The site on the YolD-like protein posed a problem of mixed chemistry. Its helices displayed leucine, valine, methionine and aromatic side chains, with arginines and glutamines among them. A binder had to cover the hydrophobic surface while leaving those polar groups either a partner or access to water. The starting design was a 67-residue minibinder that met the site with two helices joined by a loop. All structures and binding changes described here were predicted by a computational model, and none was observed in an experiment.

Target sequence: MFEVINMQNPIVNRPTLSDRVATVYQEMFSALPVINGQLVYPQMPMTQLSYFSQQAITRHYLVQLQFKAATNVAPTTVVGHLQQDAFGHLILRQTNQVTTIVTLELLRSIQRC

Starting binder sequence: SLEEEFEKLEEELNEVREQMRDLAWKVADAEEEGMSEEEEEEFEEELEEILKKYKKVKKKMKKVASQ

The predicted pose of the binder on its target:
């Protein structure tokens, strides 16, 4: 059963900052190559990978990690939550209980889900 | 050369994409903390700067592609 959600408000479509950011982001990244049904993201610089991994750990974001792959080879992609162990190692915990040790040098990108 | 021009433009495009990723992550983080009006205005300005750079790079790429 679908309700008409806009009946209480005037029909004025004014995008929020979040809506605008998402729209621009999708436009910029929609033209990327696709291999095996996945977008192949540009390599993130190490500074960005370091920053986003720490932010994802701190905020408990669900993230998609894309690993480096050879040219024209479909990259490996995993989804889960990042953690850091007592020795500073990054670990991705997937919902199926699989854990993966993450080496930032092997990552291509981190995307928030 | 045209080849060097394409390489430069590809680098510029990816730099703009990098800035867009940074902004998207910052906005998401600020929304969870409760974004102030000052923060929102700063993010709006950053988004407009990124859009301006993106459009400029895309215009240059179209121009080179038409040669």
């Amino acid at each position: 059963m679908f309700e008409v959600i806009n009946m209480q408000n005037p029909i004025v479509n004014r995008p929020t900052l979040s809506d605008r950011v998402a729209t621009v982001y999708q436009e910029m990244f929609s033209a990327l190559p696709v291999i095996n049904g996945q977008l192949v993201y540009p390599q993130m610089p190490m500074t960005q990978l370091s920053y986003f991994s720490q932010q994802a750990i701190t905020r408990h974001y669900l993230v998609q990690l894309q690993f480096k792959a050879a040219t024209n080879v479909a990259p490996t992609t995993v989804v889960g939550h990042l953690q850091q162990d007592a020795f500073g190692h990054l670990i991705l915990r997937q919902t199926n209980q699989v854990t993966t040790i993450v080496t930032l040098e092997l990552l291509r990108s981190i995307q928030r889900c | 050369s045209l080849e060097e021009e394409f390489e430069k433009l590809e680098e510029e495009l990816n730099e703009v994409r990098e800035q867009m990723r940074d902004l998207a992550w910052k906005v998401a983080d600020a929304e969870e903390e409760g974004m102030s009006e000052e923060e929102e205005e700063e993010f709006e300005e950053e988004l407009e700067e990124i859009l301006k750079k993106y459009k400029k790079v895309k215009k240059k790429m179209k121009k080179v592609a038409s040669q």

## Mutant 1: Arg17Gln

Arg17Gln, in the binder's first helix, was predicted to impair binding relative to the starting design. Arginine had hydrogen-bonded to the backbone of target Met28 and lain against target Phe29 and Leu32. Glutamine kept the hydrogen bond and the phenylalanine contact but no longer reached the leucine, suggesting that arginine's length was useful here. The starting design remained the current lead.

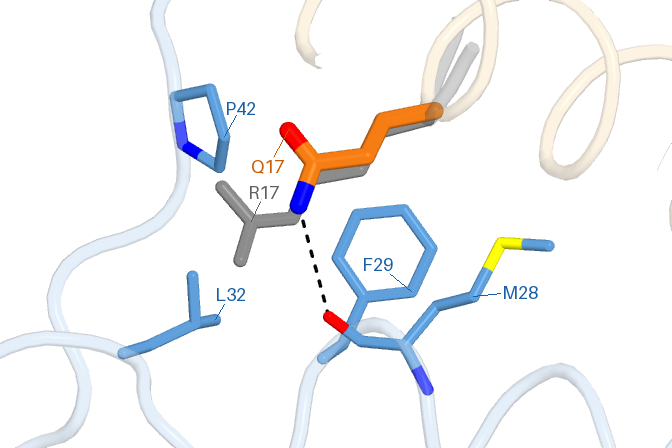
Arg17Gln beside target Met28, Phe29 and Leu32, with the old side chain gray, the new one orange and target residues blue. In every panel, a dashed line is a polar contact in that particular model; the text goes by what most predictions agree on, which may be fewer bonds.

## Mutant 2: Asn14Glu

The calculation disfavored Asn14Glu, a turn earlier on the same helix, and the change was dropped. Both side chains touched target Pro42, but in the mutant, binder Arg21 lost its hydrogen bond to that proline's backbone and its contact with target Tyr25. The added negative charge may have disturbed its neighbors.

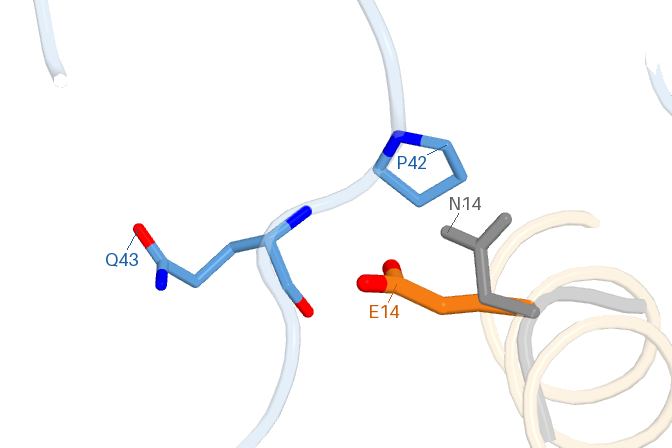
Asn14Glu near target Pro42 and Gln43.

## Mutant 3: Ala24Ser

Predicted affinity increased with Ala24Ser, and this mutant became the current lead. Serine sat on the first helix against target Tyr25, as alanine had. A small hydroxyl group may suit the partly polar surroundings of a tyrosine, but no new contact explained the gain.

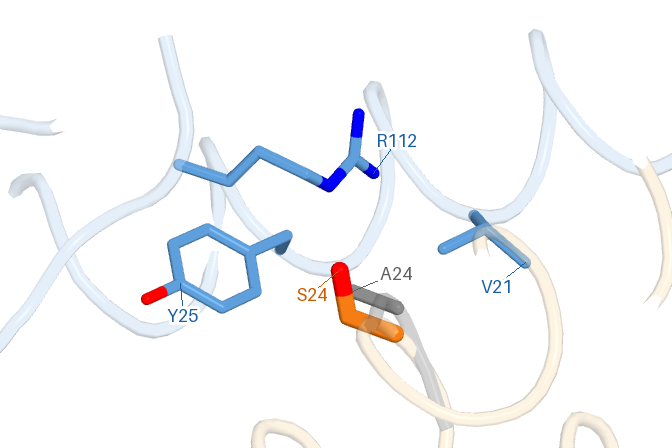
Ala24Ser with target Val21, Tyr25 and Arg112.

## Mutant 4: Glu44Asp

Glu44Asp, in the second helix, left predicted binding about the same and was not kept. In the current lead, glutamate rested against target Leu17, whereas the shorter aspartate formed a salt bridge with target Arg20. Exposed ion pairs compete with water, which may be why the exchange brought no clear benefit.

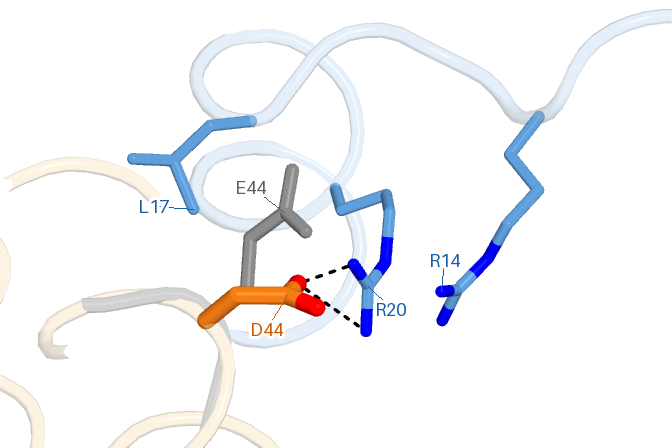
Glu44Asp alongside target Arg14, Leu17 and Arg20.

## Mutant 5: Arg17Ile and Glu18Lys

With Arg17Ile and Glu18Lys together, predicted binding was far weaker, and both were discarded. The model could not place this mutant reliably, so its contacts were unknown. Isoleucine could not supply arginine's side-chain hydrogen bond to the backbone of target Met28, and lysine reversed the charge of a residue that had met target Pro45 and Gln48. Either change, or both, could have been responsible.

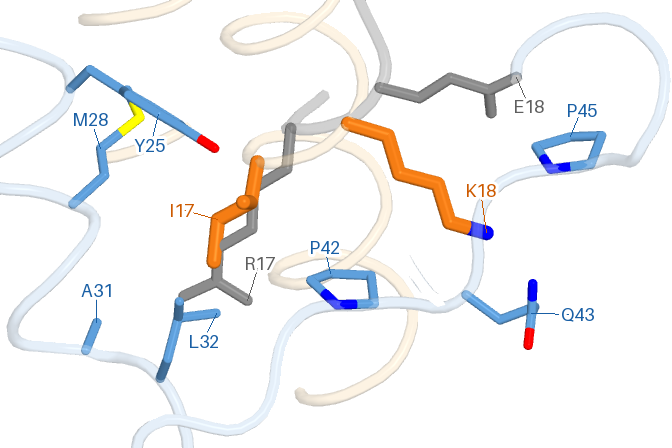
Arg17Ile and Glu18Lys with target Met28, Leu32, Pro42 and Pro45.

## Mutant 6: Ala28Val

Ala28Val was predicted to destabilize the complex and was set aside. This first-helix alanine lay against target Arg112. Valine also reached target Tyr61, while binder Glu32 lost contact with target Arg59. A branched side chain may have crowded this spot, and valine is also less suited to a helix than alanine.

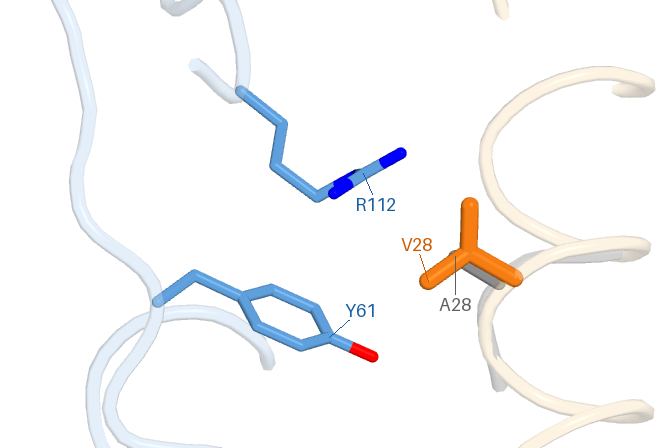
Ala28Val next to target Tyr61 and Arg112.

## Mutant 7: Asp29Glu and Glu33Asp

The calculation favored the pair Asp29Glu and Glu33Asp, and both entered the current lead. The original acids, near the end of the first helix, had each formed a salt bridge with target Arg59. Binder Asp33 kept its bridge, while the longer Glu29 lay along target Gln55 and Arg59. Binder Glu32 also gained a salt bridge to that arginine and a hydrogen bond to target Tyr61. Since net charge was unchanged, the benefit probably came from geometry, though neither change was tested alone.

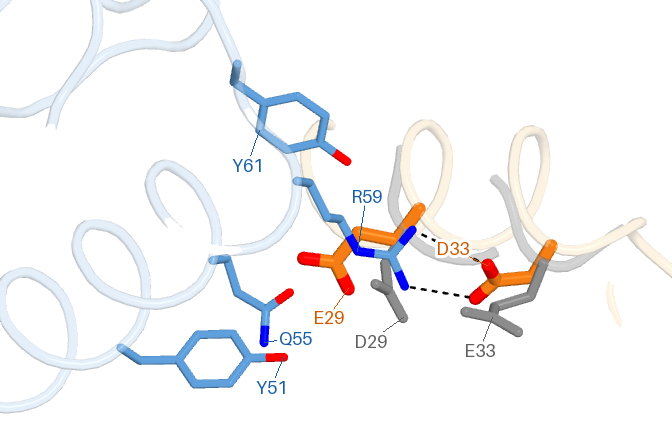
Asp29Glu and Glu33Asp with target Gln55, Arg59 and Tyr61.

## Mutant 8: Ser36Leu

Predicted affinity was essentially unchanged by Ser36Leu, in the binder's loop, so serine stayed. It had made no lasting contact with the target, and leucine only grazed target Leu17 and Ser18. Binder Val27 and Met35 meanwhile lost touch with target Leu17, so the extra hydrophobic bulk apparently added little useful coverage.

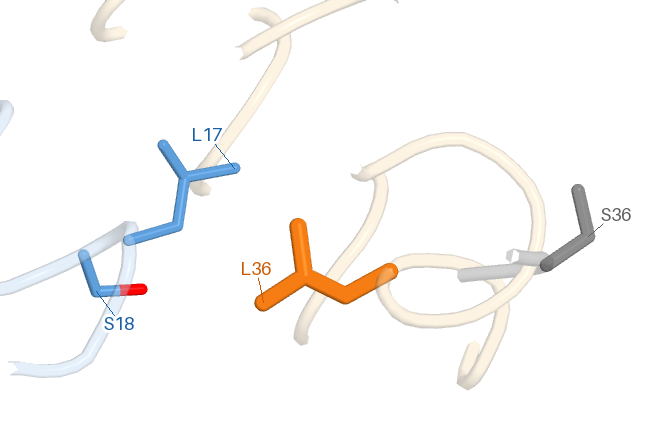
Ser36Leu near target Leu17 and Ser18, with the old binder superimposed on the new pose.

## Mutant 9: Ala28Gly and Asp33Leu

Combining Ala28Gly with Asp33Leu decreased predicted affinity, and neither was retained. Glycine gave up most of alanine's contact with target Arg112, and leucine merely brushed target Arg59 where aspartate had formed a salt bridge. Binder Glu29 also came away from target Gln55 and Arg59. Lost contacts and glycine's flexibility were both plausible costs, but their shares could not be separated.

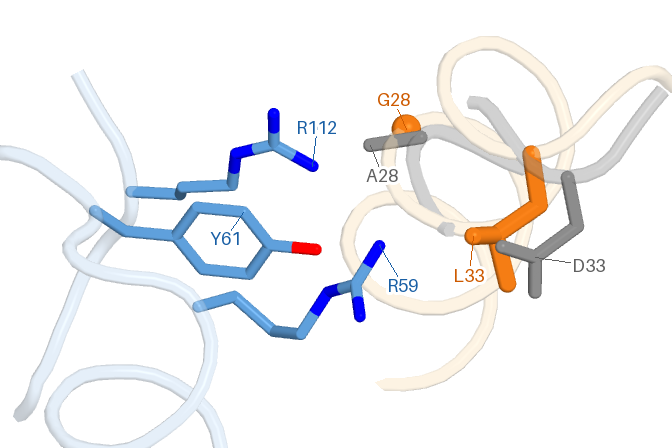
Ala28Gly and Asp33Leu beside target Arg59, Tyr61 and Arg112.

## Mutant 10: Tyr54Phe

The calculation was indifferent to Tyr54Phe, in the second helix, and the current lead stood. Either ring rested on target Met28, which suggested that the hydroxyl group contributed little.

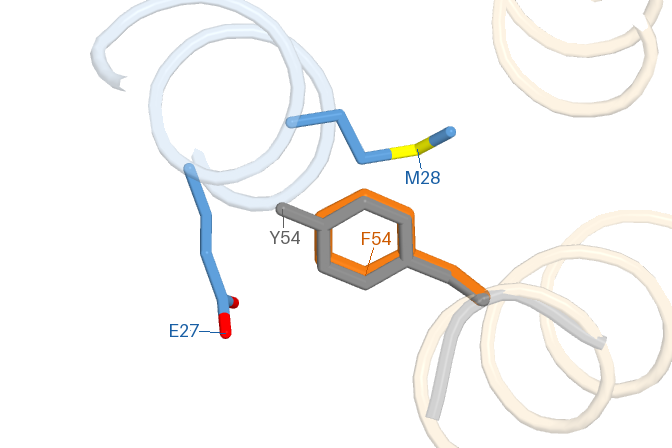
Tyr54Phe with target Glu27 and Met28.

## Mutant 11: Leu51Ile

Leu51Ile made no appreciable difference to predicted binding and was not adopted in this round. Both isomers covered target Val24 from the second helix, as might be expected of similarly sized hydrophobic groups. A salt bridge between binder Glu44 and target Arg20 disappeared without evident penalty.

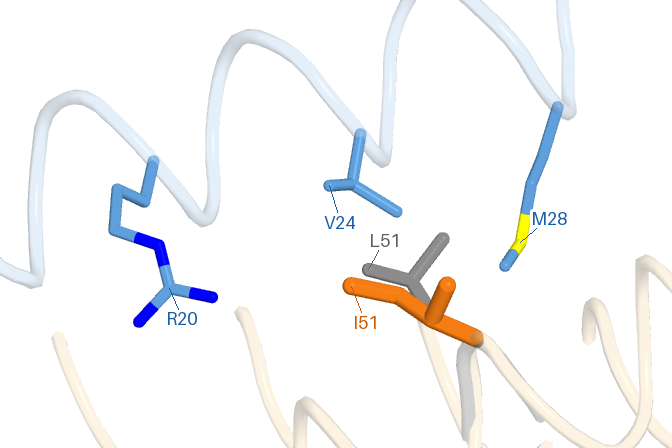
Leu51Ile near target Arg20, Val24 and Met28.

## Mutant 12: Arg21His and Trp25Tyr

Arg21His with Trp25Tyr was strongly disfavored by the calculation, and the pair was rejected. From the first helix, arginine had stretched across target Tyr25, Phe29, Met44 and Phe52; histidine lost the phenylalanines. The binder's new tyrosine kept tryptophan's contacts with target Phe52 and Gln55 and added Tyr51, but no longer lay against target Tyr61, Ile110 or Arg112. Both new residues hydrogen-bonded to the backbone of target Ile110, and histidine also bonded to target Tyr25. These bonds apparently could not repay the lost packing, although the cost could not be assigned to either change.

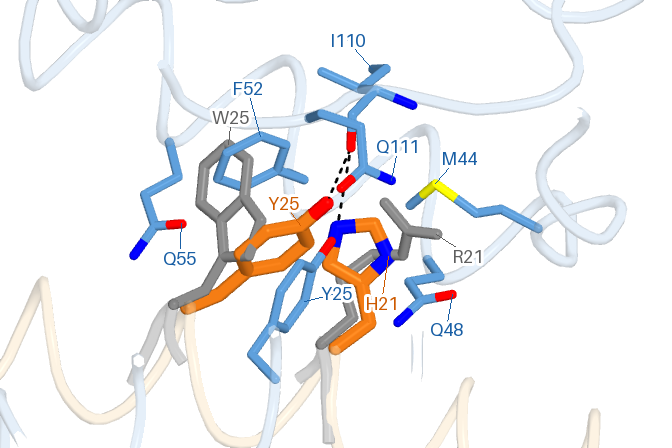
Arg21His and Trp25Tyr among target Tyr25, Met44, Phe52, Gln55 and Ile110.

## Mutant 13: Glu18Asn

Glu18Asn was predicted to improve binding and was carried forward. In the current lead, this first-helix glutamate had scarcely reached target Gln48. Asparagine hydrogen-bonded to the backbone of target Gln43, and its own backbone bonded to target Gln48. Binder Arg17 and Arg21 also gained contacts with target Pro42. A short amide, able to donate a hydrogen bond, seemed a better match for this target loop than a carboxylate.

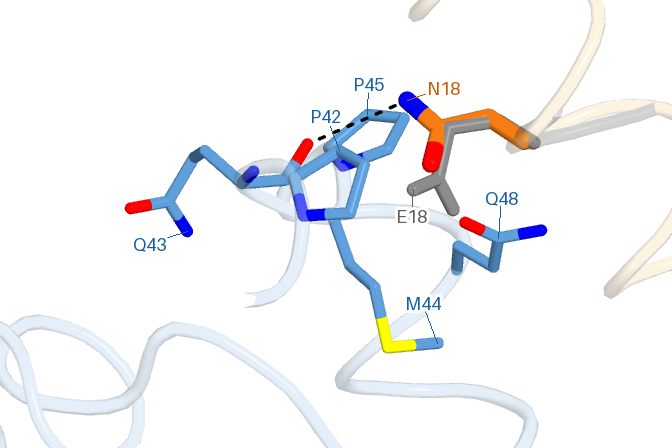
Glu18Asn alongside target Pro42, Gln43, Met44 and Gln48.

## Mutant 14: Leu47Ala and Leu51Ile

Predicted binding was weaker with Leu47Ala and Leu51Ile, so the current lead was unchanged. Binder Leu47 had covered target Arg20 and Val24, and alanine reached neither. Isoleucine stayed on target Val24, and both new residues touched target Phe2. Because Leu51Ile alone had been neutral, removing hydrophobic bulk at binder position 47 was the likelier cause.

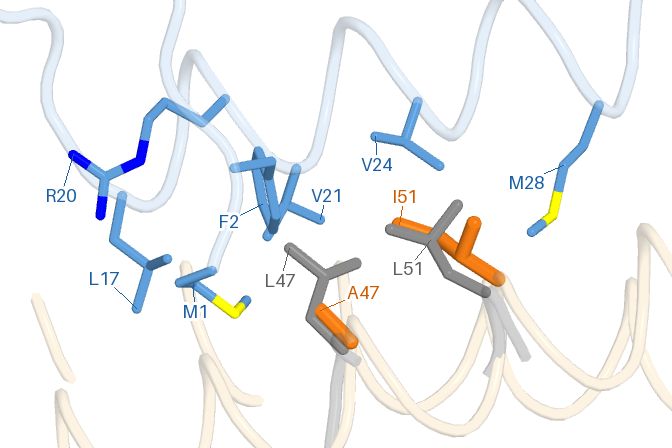
Leu47Ala and Leu51Ile with target Phe2, Arg20 and Val24.

## Mutant 15: Arg21Ala and Leu51Ile

Together, Arg21Ala and Leu51Ile were predicted to stabilize the complex, and both passed into the current lead. Arginine had contacted target Tyr25, Phe29 and Met44 and hydrogen-bonded to the backbone of target Pro42. Alanine only skimmed this largely hydrophobic patch, and isoleucine still met target Val24. Nearby, binder Ser24 gained hydrogen bonding to target Arg112, and binder Asn18 settled against target Met44.

The earlier neutrality of Leu51Ile pointed to Arg21Ala, although that change was never tested alone. Removing the arginine may have avoided the cost of burying a charge, or let the first helix sit more snugly.

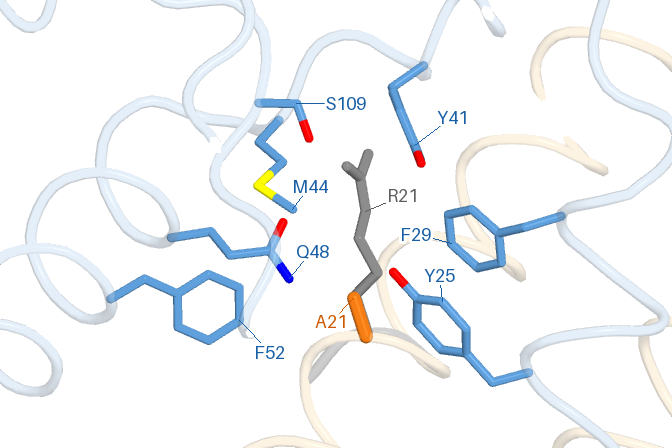
Arg21Ala among target Tyr25, Phe29, Met44, Gln48 and Phe52.

## Mutant 16: Glu32Tyr and Asp33Lys

Glu32Tyr with Asp33Lys left predicted affinity roughly level, and the pair was not taken up. Both acids had formed salt bridges with target Arg59. Tyrosine now leaned on that arginine, and lysine put a positive charge close to it. Binder Glu29 formed a salt bridge to the arginine in their place, which may have offset the losses.

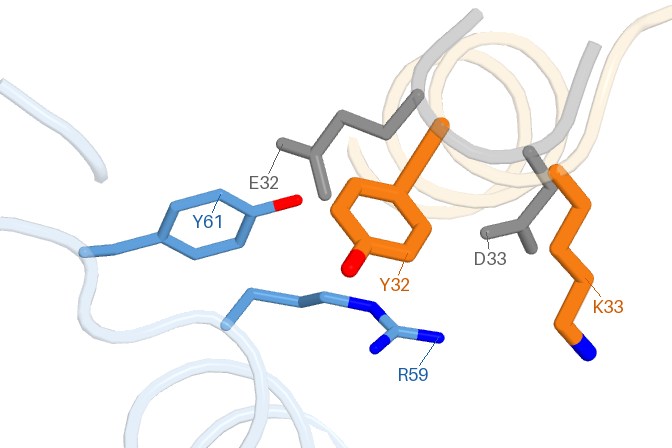
Glu32Tyr and Asp33Lys beside target Arg59 and Tyr61.

## Mutant 17: Leu47Tyr

Predicted affinity decreased with Leu47Tyr, and leucine was retained. Tyrosine kept the contacts with target Arg20 and Val24 and extended to target Leu17 and Val21. However, binder Val27 lost target Leu17, binder Met20 lost target Val21, and the backbone of binder Ser24 lost its hydrogen bond to target Arg112. The larger ring seemed to gain its contacts at its neighbors' expense.

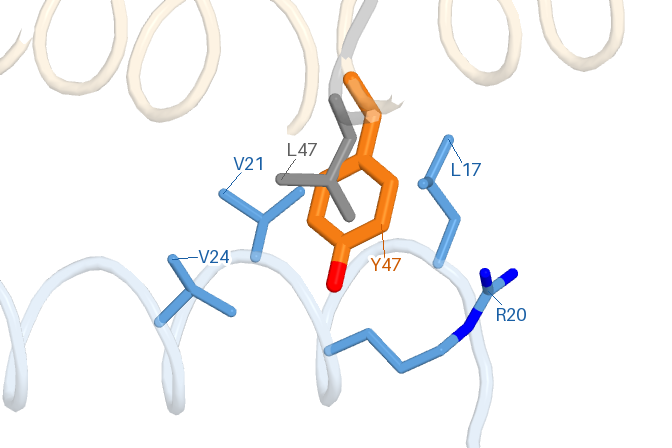
Leu47Tyr with target Leu17, Arg20, Val21 and Val24.

## The resulting design

Mutant 15 was the best design overall, with far stronger predicted binding than the start and a confidently modelled interface. It carried Glu18Asn, Arg21Ala, Ala24Ser, Asp29Glu, Glu33Asp and Leu51Ile.

Final binder sequence: SLEEEFEKLEEELNEVRNQMADLSWKVAEAEEDGMSEEEEEEFEEELEEIIKKYKKVKKKMKKVASQ

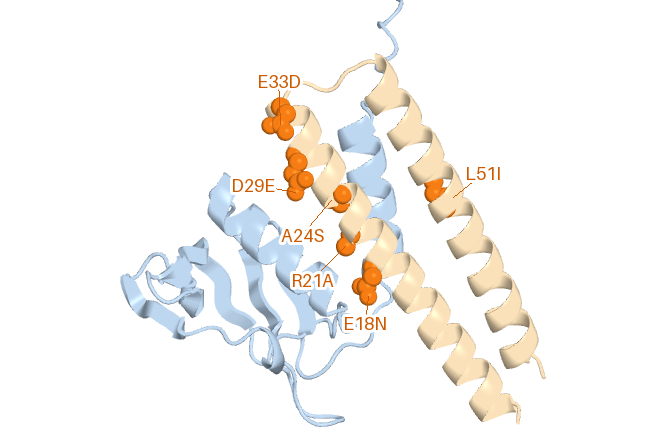
The final complex, with the target pale blue, the binder pale orange and the side chains that differ from the start shown as orange spheres.

## What the predictions favored

The predictions favored a binder with closely fitted hydrophobic contacts. Binder Trp25 spanned the surface around target Phe52, Tyr61 and Ile110. The target helix from Leu17 to Met28 was covered by binder Met20, Val27, Met35, Phe43, Leu47, Ile50, Ile51 and Tyr54, most of which were never varied. Binder position 47 preferred a medium-sized leucine, while 51 accepted leucine or isoleucine and 54 accepted tyrosine or phenylalanine.

Along the binder's first helix, the favored pattern was a long arginine at 17 and a short amide at 18, both bonding to the target backbone, with asparagine at 14 and small residues at 21, 24 and 28 (alanine, serine and alanine). Acids at binder positions 29, 32 and 33 suited the surroundings of target Arg59, although the latter two could be replaced together when Glu29 took over the salt bridge.

The calculation argued against glutamate at binder position 14, glutamine at 17, valine at 28 and tyrosine at 47, as well as the pairs containing Ala28Gly or Leu47Ala. The largest predicted losses came from the paired changes that removed binder Arg17 or Trp25. Added contacts were a poor guide to predicted affinity when they displaced existing packing.